A phenylalanine on a loop, flanked by lysine and arginine side chains, marked the binding site on the target, a DksA C4-type domain-containing protein from Alcaligenaceae. All structures were computed, and every statement about binding was a prediction drawn from scoring a modeled interface, not a measurement.

Target sequence: MTEARARLDFLTVTYPRLFPVGPLAWGFEHGDGWTELIATLCERLNTILEADSDARFGVRQVKEKFGALRFYYELKQARDDTVRLIRQAVDLAETASASVCESCGRPSQMRRDDGWYTTRCELCYPNPA

Starting minibinder, 83 residues: QPLYNRDMIDREFILQVVRGDSDDPLDDYEKFFRVIRNSLAGSSDPEDRRLFRIAEQLLEKLDGLSTLTDESVQELISIVESN

Folding the sequences together gives this model.
Amino acid sequence: MTEARARLDFLTVTYPRLFPVGPLAWGFEHGDGWTELIATLCERLNTILEADSDARFGVRQVKEKFGALRFYYELKQARDDTVRLIRQAVDLAETASASVCESCGRPSQMRRDDGWYTTRCELCYPNPA
Amino acid sequence: QPLYNRDMIDREFILQVVRGDSDDPLDDYEKFFRVIRNSLAGSSDPEDRRLFRIAEQLLEKLDGLSTLTDESVQELISIVESN
């Protein structure tokens, strides 16, 4: 288990308000390279929620889909500004994932290879010879 | 900054999105269709204009739904395939 994977798993302990039922059933369903991006998002979401004590938040699933991060959550009893700030933070993180190598976290760009979408640098997604 | 560059968006990509996976929520479909439409907006390329109209029709169809069923997904597929 990499340090990055351990850091991802520990987010459920660090941010209990984001993970009210504890660990995700399927864990984090993406490569290690988005660890910092997700940790930064979790910190921002926690800060937003601290300003709205009635809001009920929960992460449902975090995965890669078509080369980009998908961060699925539920939100109830939130003020309108809380809803907007959370949506904005998640949208920005998902968009940013298209420029961060999913495997190693270095700058990258999304690539399409024979109908397959990936955001991995050339070192992490080489074309086998 | 668009999530997908225009050269990554074609009919097959849209079909892959529409077919999705049985666990995908409605708002994920709506998000992808909006991303596709917005990425193609303003293009004068004839195929991009066709795909933009497909994305608009998909969004209109979703607007009338509260849940996705197999029938709903087939209707979405039909919109892509008939254009």

In the starting model, binder residues Y4, F13, Q16, V17 and F32 surrounded that phenylalanine, target F66. Each trial mutated the reference, meaning the best design so far, and mutations were carried forward only where stated.

Trial 1, Q16S with D24F, was predicted to diminish binding sharply. Binder Q16, in helix 1, had touched target F66 and hydrogen-bonded to the G115 backbone, while binder loop residue D24 had paired with target K63 and K65. The variant could not be placed reliably, perhaps because serine lacked the reach and phenylalanine the charge.

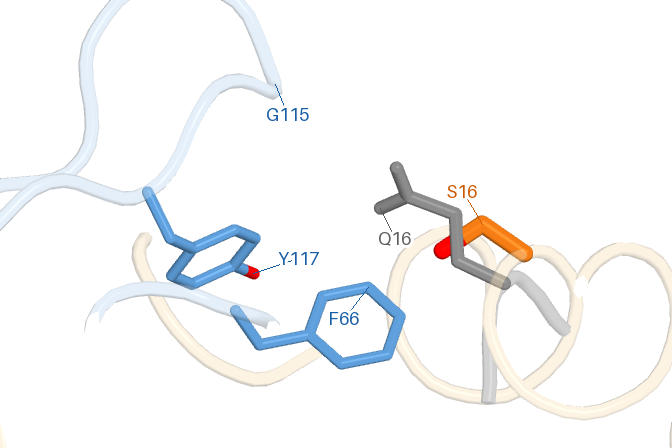
Q16S is overlaid on the reference pose near target F66, G115 and Y117, with the old side chain gray, the new one orange and target residues blue. Each close-up shows one of several predicted models, with close polar atoms joined by dashes; some don't hold up in repeat predictions, and the text doesn't count them.

In trial 2, Y4V and F13W were expected to hurt. Both original rings had contacted target F66, with binder Y4 also reaching target M110 and binder F13 reaching target Y117. No dependable pose emerged; shrinking one side chain and enlarging the other may have spoiled the fit.

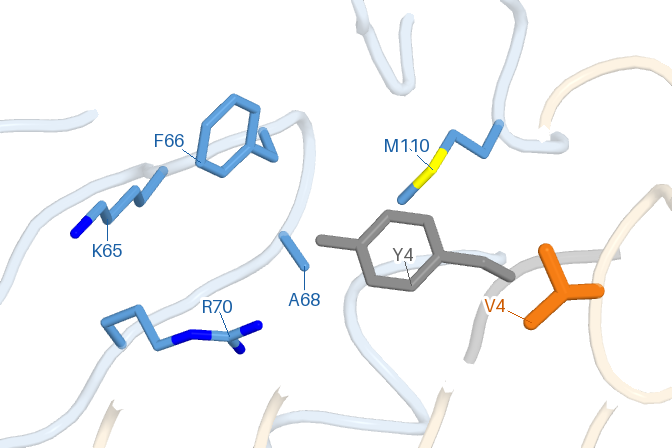
Y4V is overlaid on the reference pose beside target K65, F66, A68, R70 and M110.

Trial 3 combined D10S and F32I, and predicted binding was greatly reduced. The mutations removed a loop carboxylate paired with target R112 and a helix 2 ring lying against target K65, F66 and R70. Either loss could have mattered, and the new contacts were uncertain.

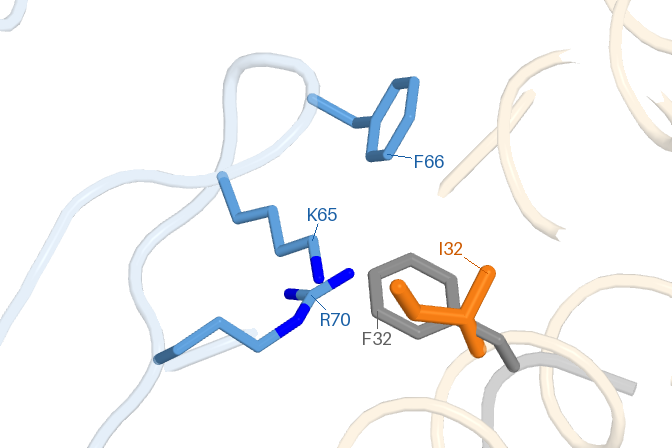
F32I is shown with target K65, F66 and R70.

D10N with K31A, in trial 4, was far inferior by the score. Binder D10 had formed a salt bridge with target R112, and binder K31 with target D91 and E94. Neutral side chains could not preserve these pairs, and the model settled on no clear placement.

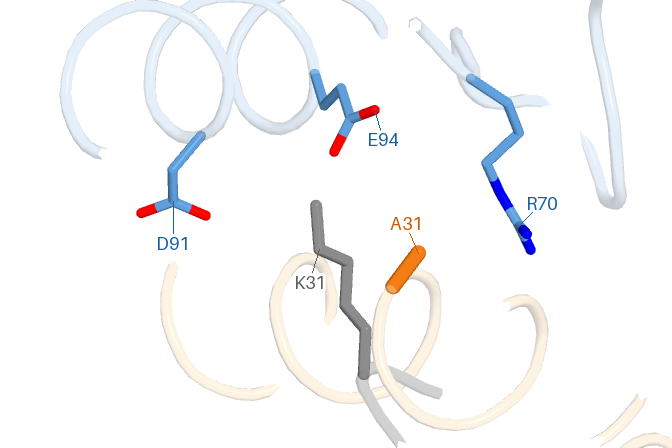
K31A is shown with target R70, D91 and E94.

In trial 5, Y4F and D28L were predicted to be very damaging. Binder Y4 had hydrogen-bonded to the target F66 backbone, and D28, in binder helix 2, had engaged target K65, R70 and Y72. The pose was unresolved, plausibly in part because leucine offered those basic residues no countercharge.

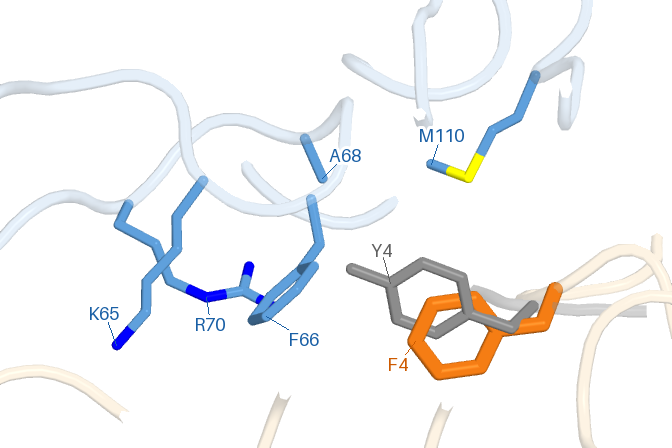
Y4F is overlaid on the reference pose beside target K65, F66, A68, R70 and M110.

Trial 6 introduced M8F and S39T, which were predicted to boost binding. In the binder's N-terminal loop, M8 had rested against target M110 and R111; F8 also covered target R112 and Y117 and added a backbone hydrogen bond to R112. Binder position 39 had no lasting contact before or after, so the broader ring was the likelier cause, although it was not tested alone. Both mutations entered the reference.

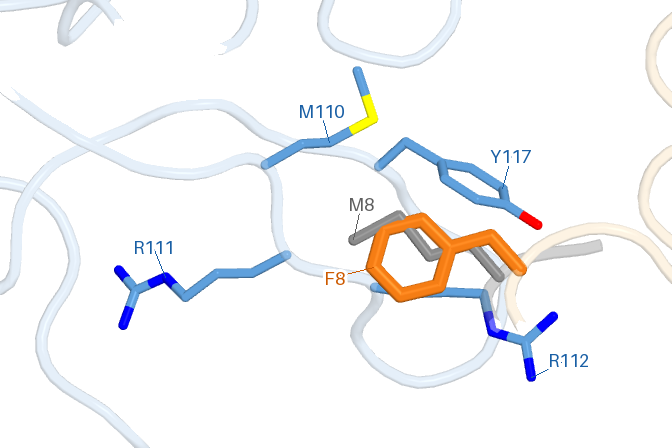
M8F is shown with target M110, R111, R112 and Y117.

With F8I and F32Y in trial 7, predicted binding was essentially unchanged. Binder I8 touched only target M110 and Y117, and binder Y32 kept target K65 and F66 but lost R70. New hydrogen bonds from binder Y4 and Q16 may have compensated.

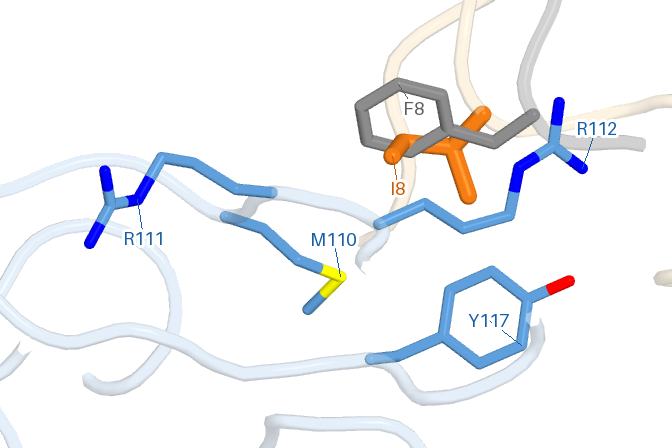
F8I is shown with target M110, R111, R112 and Y117.

Trial 8, V17I with E60D, was inferior by the score. Binder position 17 met target F66 with either side chain, and position 60, in binder helix 3, made no persistent contact. The contacts did not explain the result.

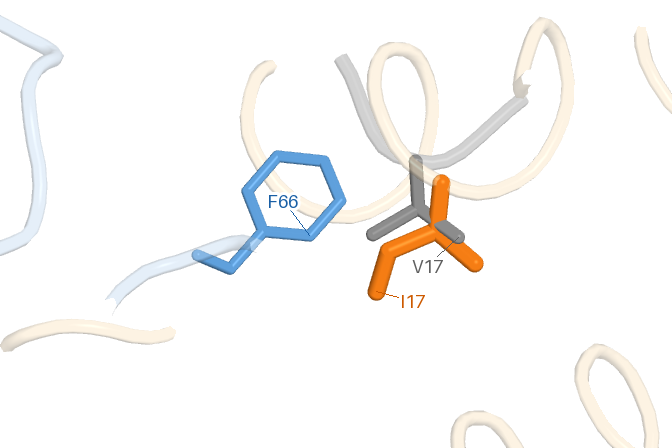
V17I is shown with target F66.

In trial 9, L3S and Q16M were expected to hurt considerably. Binder L3 had only grazed the target, whereas binder Q16 had engaged target F66 and the G115 backbone. Loss of the leucine's nonpolar surface or the glutamine's amide may have contributed, but no trustworthy pose was available to tell.

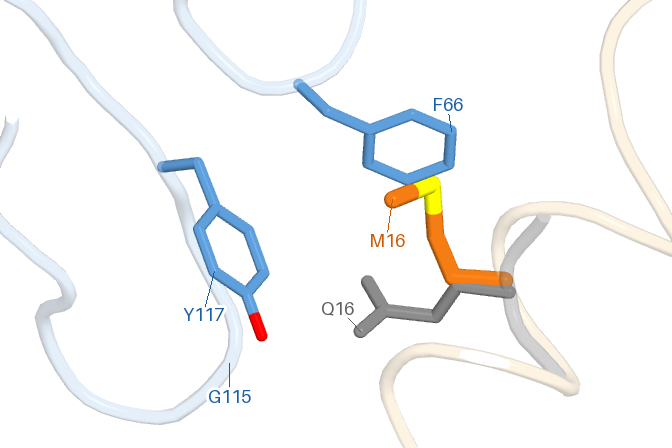
Q16M is overlaid on the reference pose near target F66, G115 and Y117.

F8L and F32Y, in trial 10, were predicted to be tolerated, with no clear gain. Binder L8 retained target M110 and R111 and the backbone hydrogen bond to Y117, while binder Y32 preserved the phenylalanine's contacts. As in trial 7, another bulky hydrophobic residue seemed adequate at position 8, at least alongside Y32.

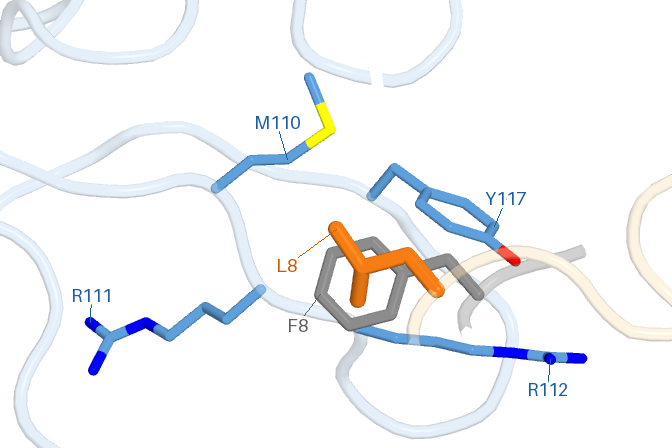
F8L is shown with target M110, R111, R112 and Y117.

Trial 11 paired D7Q with D28E and was predicted to diminish binding strongly. Binder position 7 lost a marginal contact with target R112. Binder E28 kept the salt bridge to target R70, but lost the bridge to K65 and the hydrogen bond to Y72, and approached the target's acidic E94. The extra methylene probably misplaced the charge.

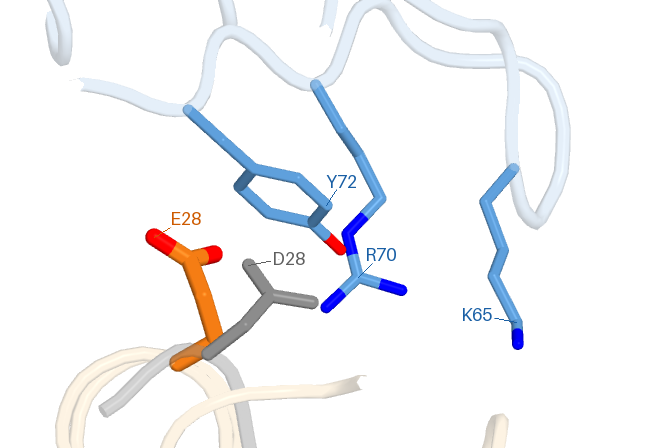
D28E is shown with target K65, R70 and Y72.

After Y29F and K31S in trial 12, predicted binding was greatly improved. Binder K31 had paired with target D91 and E94 but sat near the like-charged R70; the small, neutral S31 nestled against that arginine instead. The binder shifted, its D27 gaining a salt bridge to target R70 and its L3 a backbone hydrogen bond to target Q109, while its Y4 and Q16 loosened from target F66. Relief of repulsion was a plausible cause, although binder position 29, without stable contacts in either model, could have acted indirectly. This variant became the reference.

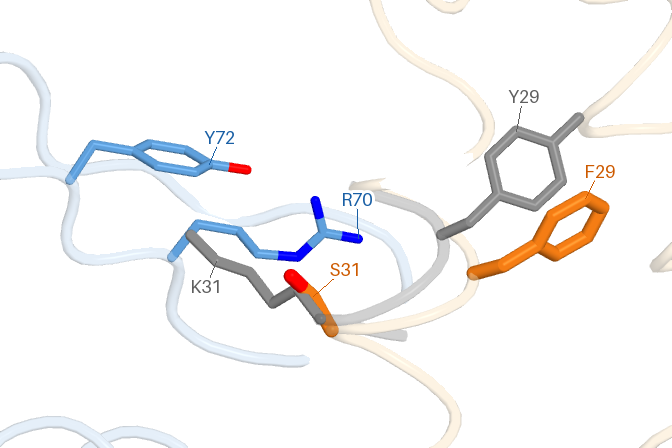
K31S and Y29F are shown near target R70 and Y72, with the old binder overlaid on the new pose.

In trial 13, F8N with E30Q was predicted to be highly damaging. Binder N8 made backbone hydrogen bonds but gave up all the ring's packing against target M110, R111, R112 and Y117. Binder position 30 held no stable contact, which pointed to asparagine being too small and polar for this patch.

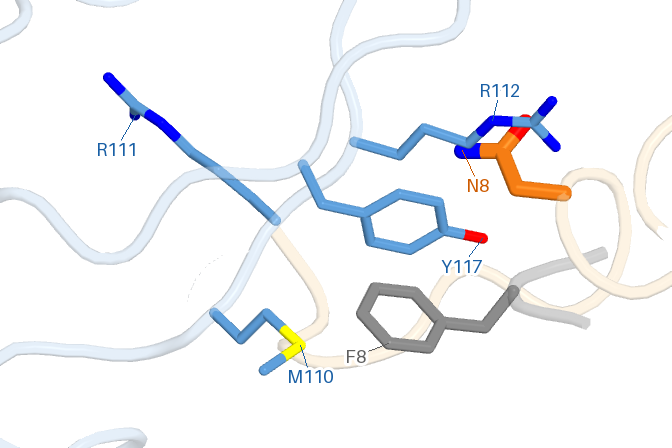
F8N is shown with target M110, R111, R112 and Y117.

Trial 14, D10F with D28Q, was expected to hurt substantially. Binder D10 had paired with target R112, and binder D28 with target K65 and R70. No convincing pose remained, consistent with a need for negative charge at one or both sites.

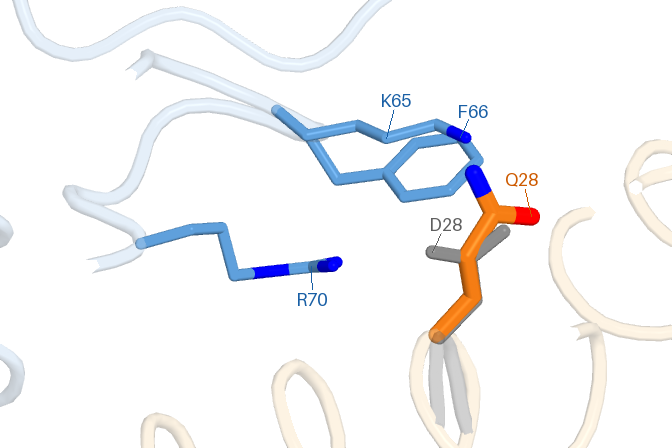
D28Q is overlaid on the reference pose near target K65, F66 and R70.

E12Q and D27Y made trial 15 markedly inferior by the score. Binder Q12 turned a glancing contact with target R112 into a hydrogen bond. Binder Y27 reached target R60, Y72 and the Y73 backbone, but the salt bridge to R70 disappeared and the pose moved, separating binder L3 from target Q109. The added contacts apparently could not repay these losses.

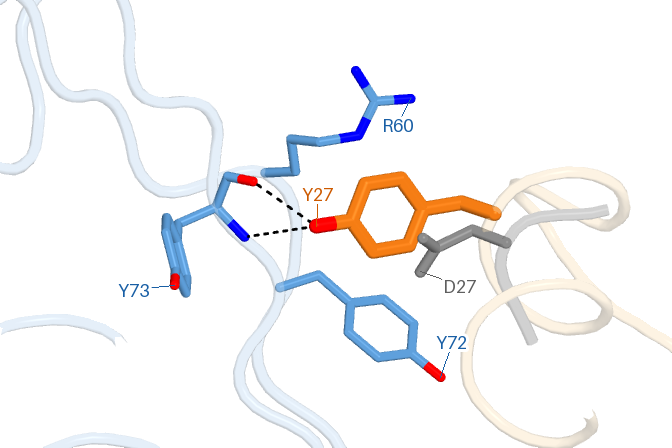
D27Y is shown near target R60, Y72 and Y73, with the old binder overlaid on the new pose.

With V35R and Q57R in trial 16, predicted binding was much reduced. Binder V35, in helix 2, had fitted against target A68, E94 and T95; arginine left E94 and extended to target A98 and M110 without forming a salt bridge. Binder position 57 had no regular contact either way, suggesting that a long, charged residue was poorly suited to position 35.

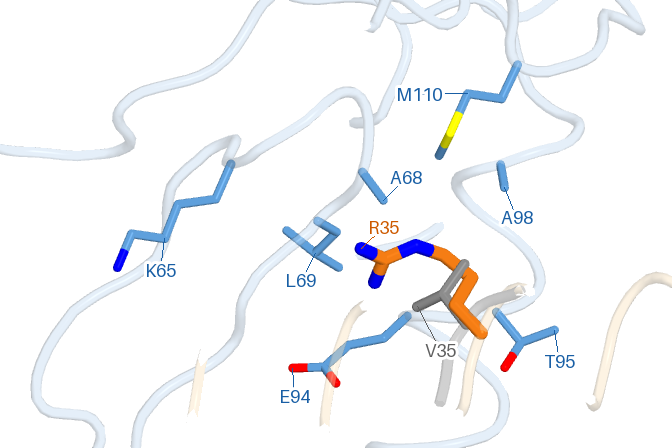
V35R is shown with target K65, A68, L69, E94, T95, A98 and M110.

Trial 17, F8L with D28Y, was predicted to diminish binding severely, and its pose was indeterminate. Leucine had been tolerated at binder position 8 in an earlier background, so suspicion fell on the lost salt bridges from binder D28 to target K65 and R70.

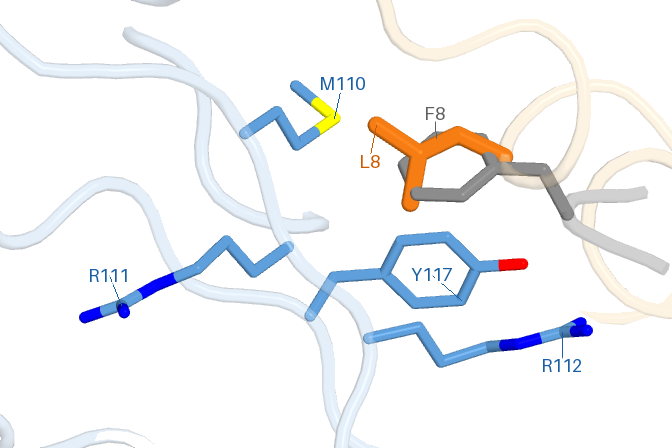
F8L is shown with target M110, R111, R112 and Y117.

In trial 18, F8Y and D28Q were expected to hurt greatly. Tyrosine preserved a ring for the patch around target M110, but glutamine again removed the charge facing target K65 and R70. That loss was the likelier cause, although without a reliable pose the added hydroxyl could not be cleared.

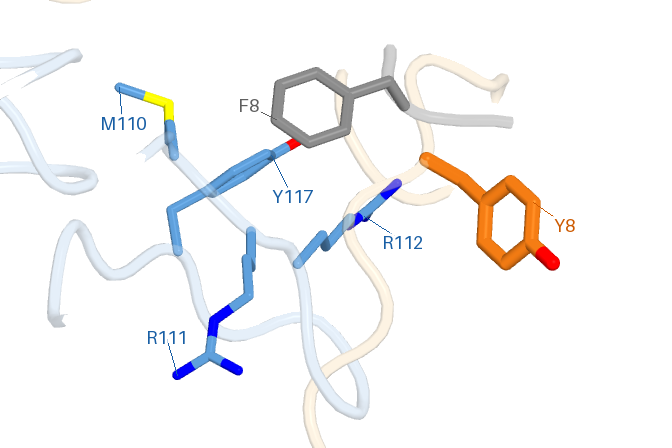
F8Y is overlaid on the reference pose near target M110, R111, R112 and Y117.

Trial 19 combined D10Y and Q16M, and predicted binding was reduced. Binder M16 lay against target F66, G115 and Y117, where glutamine had made only faint contact. However, binder Y10 lost the salt bridge to target R112 and binder L3 left target Q109, which seemingly outweighed the new packing.

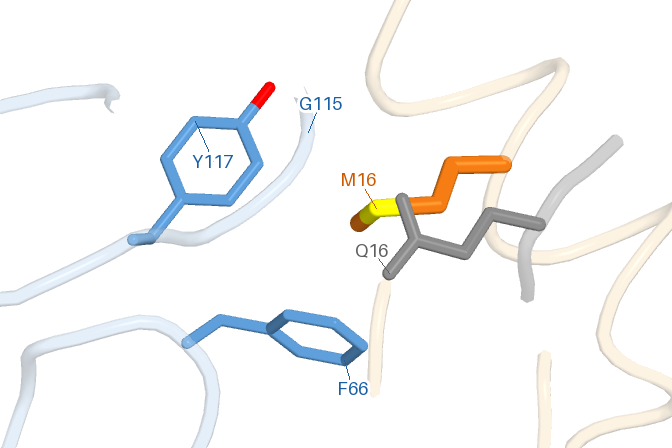
Q16M is shown with target F66, G115 and Y117.

The best design came from trial 12. It carried M8F, Y29F, K31S and S39T, had a confidently modeled interface, and was far superior to the start by the score.

Final sequence: QPLYNRDFIDREFILQVVRGDSDDPLDDFESFFRVIRNTLAGSSDPEDRRLFRIAEQLLEKLDGLSTLTDESVQELISIVESN

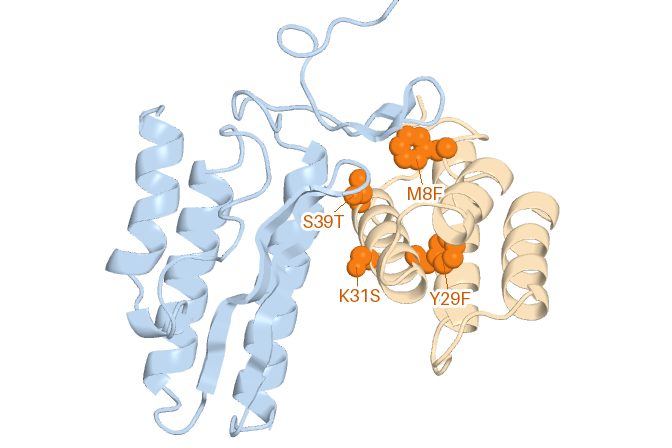
The final complex is shown with the target pale blue, the binder pale orange and side chains that differ from the start as orange spheres.

Overall, the predictions favored a hydrophobic center bordered by acidic residues, although paired mutations left individual contributions inferred. Binder F13, V17 and F32 enclosed target F66, and a bulky nonpolar residue at binder position 8 covered the patch around target M110. Aspartate was preferred at binder position 10, facing target R112, and at positions 27 and 28, which together engaged target K65, R70 and Y72. Further along binder helix 2, the models favored a small neutral residue at 31 and a compact nonpolar one at 35, with binder R34 pairing with target D91 and E94. They argued against removing those aspartates, lengthening D28 even to glutamate, putting a small polar residue at position 8, or placing positive charge at position 35 or beside target R70.